# A minibinder against an ATP-dependent RNA helicase

The starting design is a 64-residue minibinder that lays its strands alongside those of its target, an ATP-dependent RNA helicase from Aculeata, possibly represented here by just one domain.

Target sequence: MKTQKWEELNVQLSDSILKTLKQLRFFDMTPVQAACIPLLLNGKDVAAEAVTGSGKTLAFLIPLLEILQKRTEKWKLMEVGAIVISPTRELATQINEILKEFLNKIPSLKQALLVGGVTLKEDTEKLKKGANIIVATPGISCIR

Starting design: MIKVKEISREEYEDDDFRVAKFFAGFIESVEDVLEVLRFLRENGIKPKMIFVPNKDGFKTIRLS

The binder's second strand, central to the interface, forms backbone hydrogen bonds with target Gly81, Ile83 and Ile85. Its first and third strands follow the target stretch from Asp45 to Ala50, and its third helix lies over target Ile85, Leu120 and Leu127. All structures and changes in binding here come from a computational assessment of predicted interfaces, with nothing measured. Each round applies a set of mutations to the running best, initially the starting design.

## The terminal strands and the helix

Round 1 introduces E35T, I61E and R62Q, and predicted binding goes down. Binder Gln62 gains hydrogen bonds to the backbone of target Leu40 and Lys44 but lacks the arginine's contact with target Ile67. Binder Glu61 only grazes target Asp45, where isoleucine rested, and Thr35 adds little. Placing an acid beside an acid may contribute to the loss.

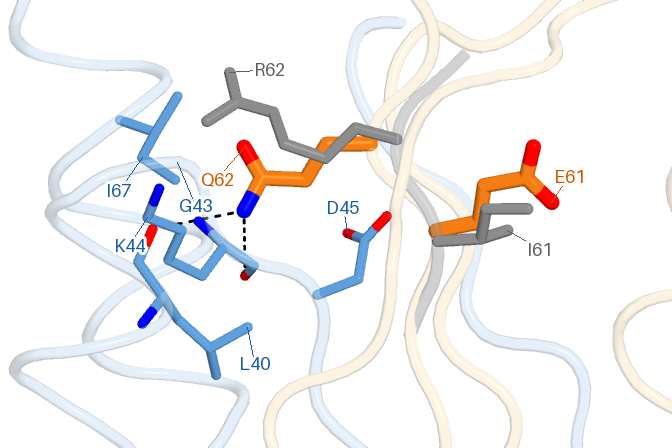
R62Q and I61E near target Leu40, Lys44, Asp45 and Ile67, with old side chains gray, new ones orange and target residues blue. Each close-up shows one of several predicted models, with close polar atoms joined by dashes; only those that persist from model to model count as bonds in the text.

In round 2, I2K, D32F and V52F produce much looser predicted binding than the running best. Binder Ile2 lay against target Val32 and Ala50, whereas lysine finds no lasting partner. Binder Phe32 covers target Thr137, Pro138 and Ile140, and Phe52 meets target Ile85, but this added hydrophobic contact does not rescue the combination.

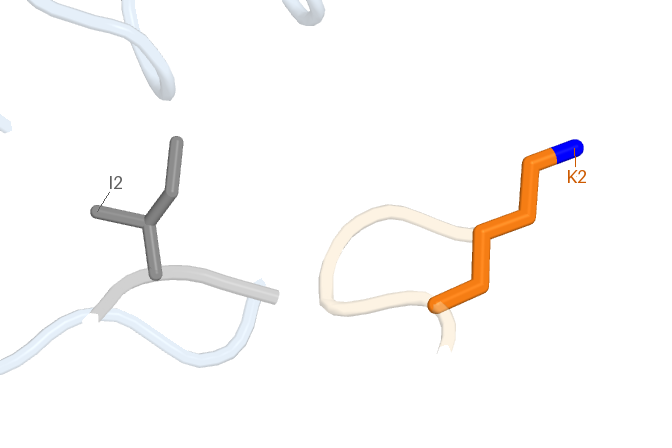
I2K, with the old binder laid onto the new pose and no target residue close enough to be drawn.

In the L40F and I61V variant of round 3, modelled recognition of the target is poorer. Binder Phe40 leaves target Leu127, keeps Ile134 and reaches Ile83, Leu114 and Ala136. The shorter Val61 hardly meets target Asp45, which also loses its contacts with binder Arg18 and Phe22. Those losses may outweigh anything the ring adds, or the ring itself may fit poorly.

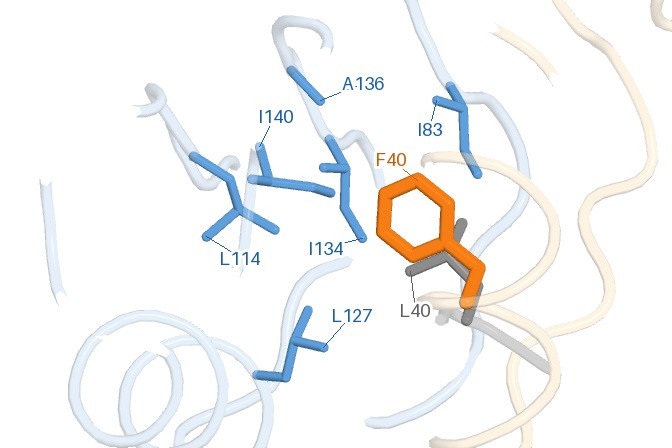
L40F among target Ile83, Leu114, Leu127, Ile134 and Ala136.

Round 4 brings L40I and F58H, and the computed interaction suffers badly. Binder Phe58 filled a pocket lined by target Cys36, Leu40, Ala48, Lys56, Ala59 and Phe60. Histidine keeps the backbone hydrogen bond but touches only Ala48 and Phe60, suggesting that a smaller, polar ring suits this largely nonpolar site poorly. Binder Ile40 also trades target Leu127 and Ile134 for Ile83, so it may share the cost.

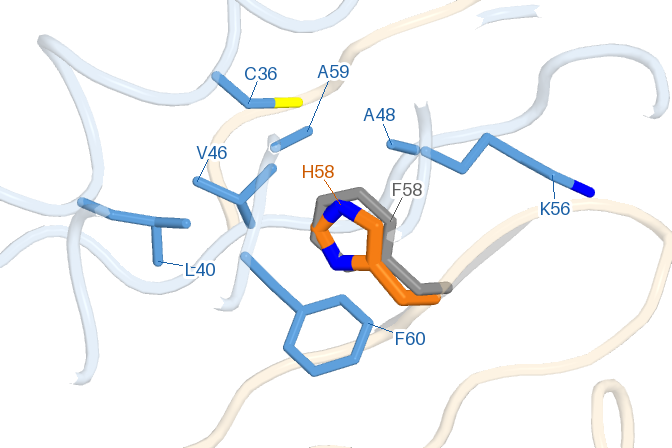
F58H among target Cys36, Leu40, Ala48, Lys56, Ala59 and Phe60.

Carrying D32L and V36S in round 5, the binder forms an interaction predicted to be weaker than that of the running best. Binder Val36 sat against target Ile85, while serine merely brushes target Pro138 and Gly139. Binder Leu32 makes less contact with Pro138 than aspartate did. Removing a nonpolar group from the helix's binding face is a plausible cause.

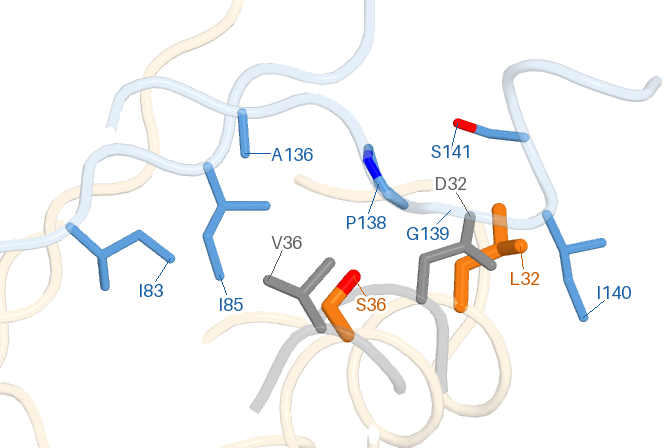
V36S and D32L near target Ile85, Pro138 and Gly139.

With I2A, N43W and F58I in place for round 6, the binder is expected to hold the target more loosely. Binder Trp43 extends beyond target Leu127 to Met78, Thr124 and Lys128. However, Ala2 loses target Ala50, and Ile58 loses target Cys36, Leu40 and Ala59. Like histidine, isoleucine probably leaves the pocket underfilled.

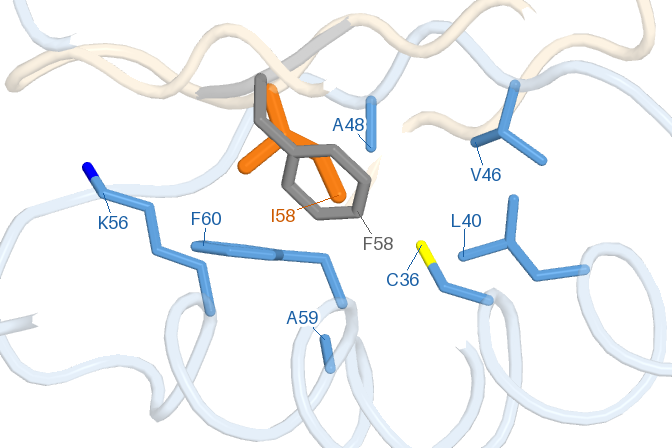
F58I among target Cys36, Leu40, Ala48, Lys56, Ala59 and Phe60.

## The central strand and nearby loops

Round 7 introduces E6Y and P53V, and predicted binding goes up. Proline has no backbone NH to donate, whereas binder Val53 forms a backbone hydrogen bond with target Ile85, extending the strand pairing. Its side chain keeps target Phe60 and exchanges Val84, Ser86 and Leu91 for Ile95. Binder Tyr6 gives up a salt bridge to target Lys44 and finds no stable replacement, so P53V is the likelier source of the gain, although it is not tested alone. Both mutations enter the running best.

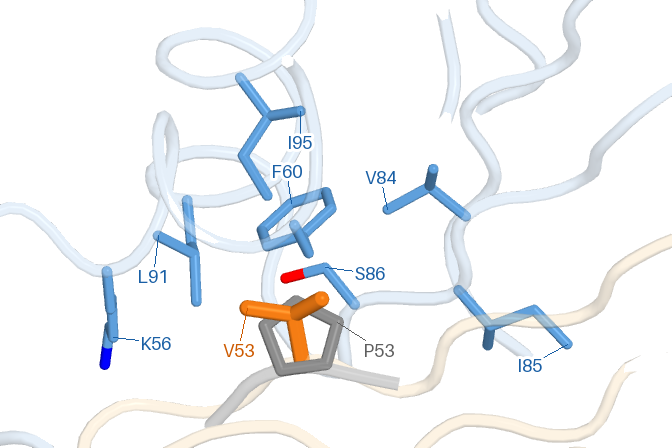
P53V near target Phe60, Val84, Ile85, Ser86, Leu91 and Ile95.

In round 8, M1I and M49V produce far looser modelled binding than the new running best. Binder Met49 reached target Leu64, Ile67 and Leu68 on a neighbouring helix. Valine preserves the backbone pairing but appears too short to span that gap. Binder Ile1 also loses the backbone hydrogen bond and packing that methionine had with target Glu49.

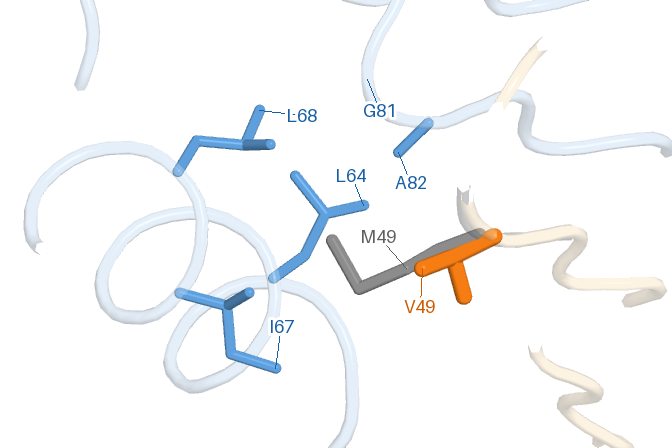
M49V near target Leu64, Ile67, Leu68 and Ala82.

In the N43H and D56E variant of round 9, predicted recognition is poorer. Binder His43 swaps contact with target Leu127 for a hydrogen bond to Thr124, while binder Glu56 retains the backbone bond to target Ala50. These modest changes do not clearly explain the result.

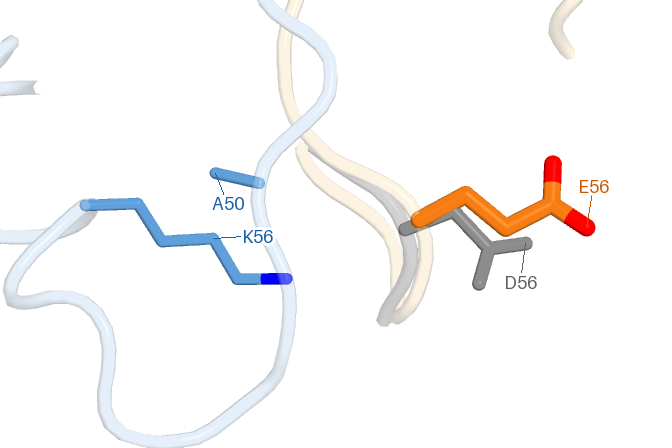
D56E beside target Ala50 and Lys56.

Round 10 combines K5R, L40F and K48D, and the computed interaction suffers. Binder Phe40 again spreads across the hydrophobic patch around target Leu114 and Ile134. Binder Arg5 shifts its backbone bond from target Asp45 to Ala47. Binder Asp48 removes a positive charge near target Arg71 but loses contact with Trp75, so any relief from repulsion may come at the expense of packing.

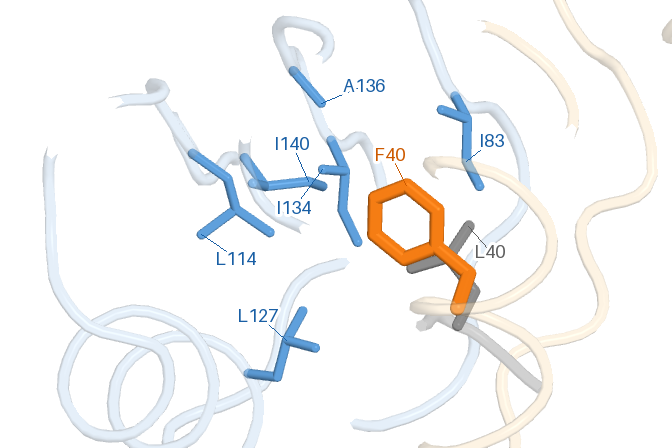
L40F among target Ile83, Leu114, Leu127, Ile134, Ala136 and Ile140.

Carrying V36F, F39P and V53T in round 11, the binder forms a far weaker predicted interaction than the running best. Binder Phe39 covered target Leu114, Leu120, Asp123, Leu127 and Ile140. Proline only skims Leu120 and may also distort the helix. Binder Phe36 moves off target Ile85 toward Ile83, Leu114 and Ala136, and the more polar Thr53 keeps its backbone bond but leaves target Phe60 and Ile95 for Ser86. Any of these could contribute.

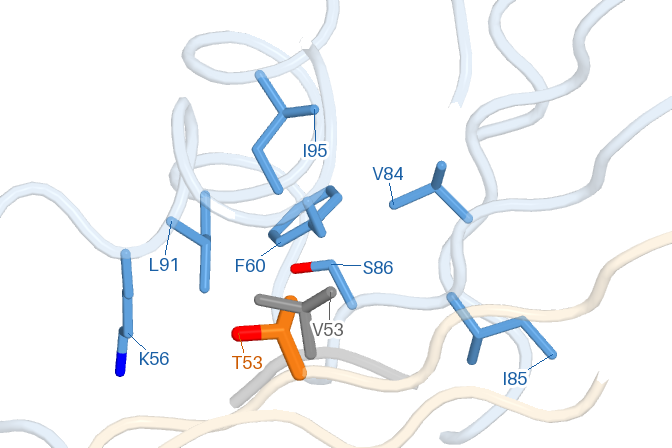
V53T near target Phe60, Ile85, Ser86 and Ile95.

With E35Y, F51Y and V52L in place for round 12, the binder is predicted to bind much more loosely. Binder Tyr35 loses glutamate's hydrogen bond to target Ser141, while Leu52 gains contact with target Ile85. Binder Tyr51 stays among target Phe60, Leu64 and Val84. Burying its hydroxyl there may be costly, though the contacts alone do not account for so large a drop.

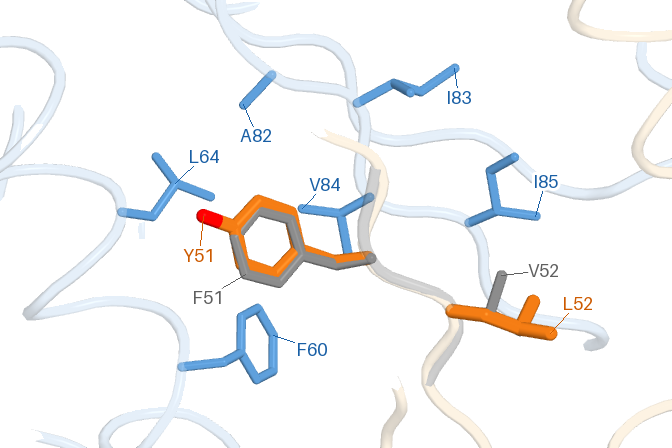
F51Y and V52L near target Phe60, Leu64, Val84 and Ile85.

In round 13, K48R and V53I produce looser computed binding than the running best. Binder Arg48 adds a salt bridge to target Glu79 while remaining near Arg71, and binder Ile53 adds target Val84. The only contact lost is between binder Val36 and target Ile140. No clear explanation emerges, although the larger side chains might crowd their sites.

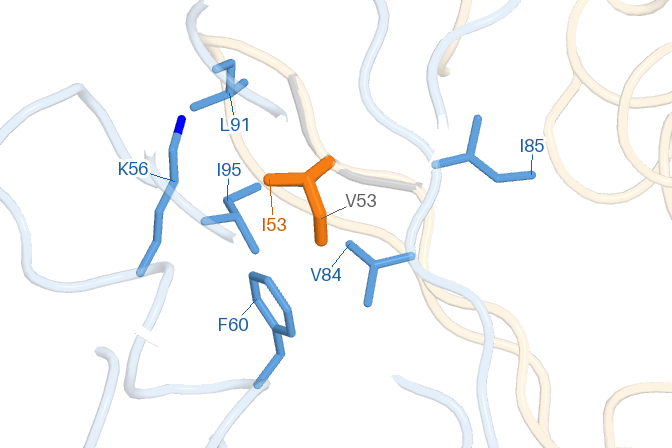
V53I near target Phe60, Val84, Ile85 and Ile95.

## The third strand and the interface rim

In the L40V and F58Y variant of round 14, predicted recognition is much poorer. Binder Val40 still meets target Ile83, and Tyr58 keeps the phenylalanine's contacts while adding target Leu40. The pocket therefore remains occupied. One inference, consistent with the histidine and isoleucine variants, is that it prefers a ring that is both large and nonpolar, but L40V could also be responsible.

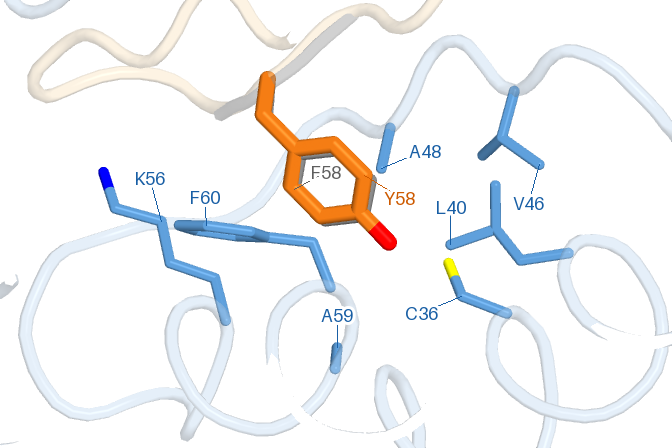
F58Y among target Cys36, Leu40, Ala48, Lys56, Ala59 and Phe60.

Round 15 applies M1I, E35G and P47M, and the modelled interaction suffers greatly. Binder Ile1 again lacks the backbone bond to target Glu49. Binder Gly35 loses the hydrogen bond to target Ser141, while Met47 meets target Ile83 as proline did. Putting glycine in a helix and removing a loop proline may also make the binder too flexible.

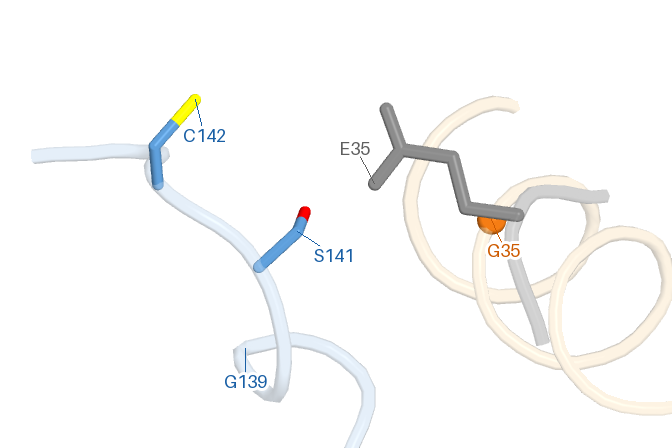
E35G near target Gly139, Ser141 and Cys142.

Carrying K48Y and T60S in round 16, the binder forms an interaction expected to be far weaker than that of the running best. Binder Tyr48 loses target Trp75, as aspartate did. Binder Ser60 keeps its hydrogen bonds to target Val46 but, lacking threonine's methyl group, no longer reaches target Leu40. Backbone pairing survives at both positions, which points toward side-chain fit as the cause.

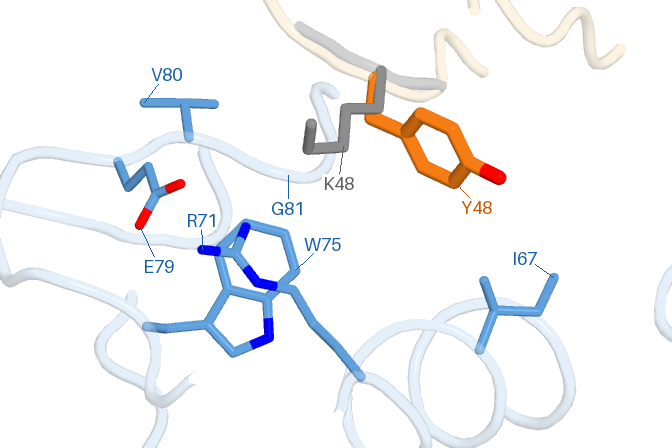
K48Y near target Arg71, Trp75, Glu79 and Gly81.

With I27M, K46R and K55D in place for round 17, the binder is predicted to bind more tightly. Binder Ile27 had no consistent partner, whereas the longer, flexible methionine reaches target Ser86, Pro87 and Pro138. Binder Asp55 keeps its backbone hydrogen bond to target Lys56, and its negative charge may suit that neighbour, although no salt bridge appears. Binder Arg46, like lysine, only brushes target Val80. The contributions cannot be separated, and all three mutations are carried forward.

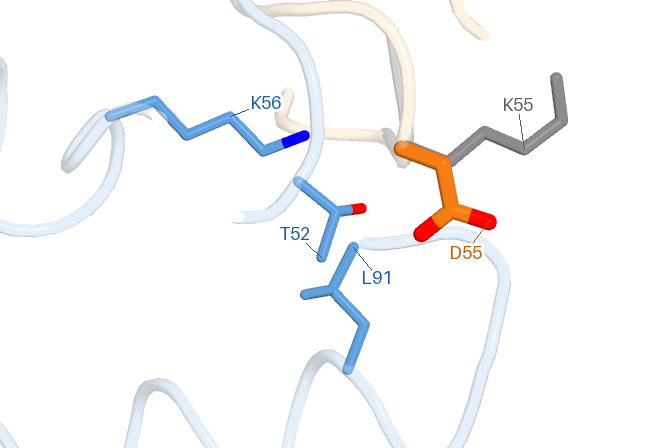
K55D near target Thr52, Lys56 and Leu91.

Round 18 introduces K5R, L40F and D56N, and predicted binding goes down. Binder Arg5 gains a salt bridge to target Glu49 but again moves its backbone bond from Asp45 to Ala47. Binder Asn56 keeps the bond to target Ala50. Binder Phe40 contacts the patch around target Ile134 broadly, where leucine only grazed it. Added contacts once more fail to yield an improvement, and the cause remains unclear.

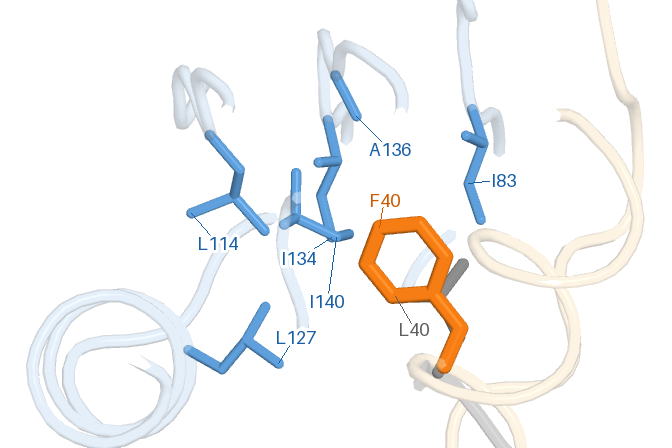
L40F beside target Ile83, Leu114, Leu127, Ile134, Ala136 and Ile140.

## The whole interface

The best design overall comes from round 17 and carries E6Y, I27M, K46R, P53V and K55D. Its predicted binding is far better than that of the start, and its interface is modelled with confidence.

Final design: MIKVKYISREEYEDDDFRVAKFFAGFMESVEDVLEVLRFLRENGIRPKMIFVVNDDGFKTIRLS

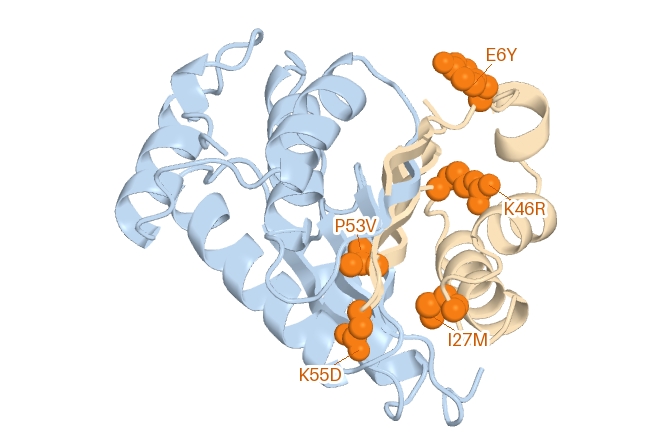
The final complex, with the target pale blue, the binder pale orange and side chains that differ from the start shown as orange spheres.

The predictions favor a binder that pairs backbones with the target along Asp45 to Ala50 and Gly81 to Ile85, then supports that pairing with well-fitted nonpolar side chains. On the binder's strands, this means a long Met49 reaching the target helix, phenylalanines at 51 and 58, a compact valine with a free backbone NH at 53, and threonine's methyl group at 60. Binder Met1, Ile2 and Lys5 hold the N-terminal segment against the target, while Val36 and Phe39 supply the helix's hydrophobic face. In the loops, the favored design keeps Lys48 against target Trp75, extends Met27 toward target Pro87 and Pro138, and places Asp55 beside target Lys56.

Because the mutations come in groups, each positional preference is an inference. With that limit, the predictions argue against shortening the hydrophobic anchors, adding polar groups at binder positions 51, 53 or 58, and putting proline or glycine in the contacting helix. They also give no support to adding bulk merely to gain contacts: every variant with binder Phe40 touches more of the target at that position, yet is predicted to bind less well.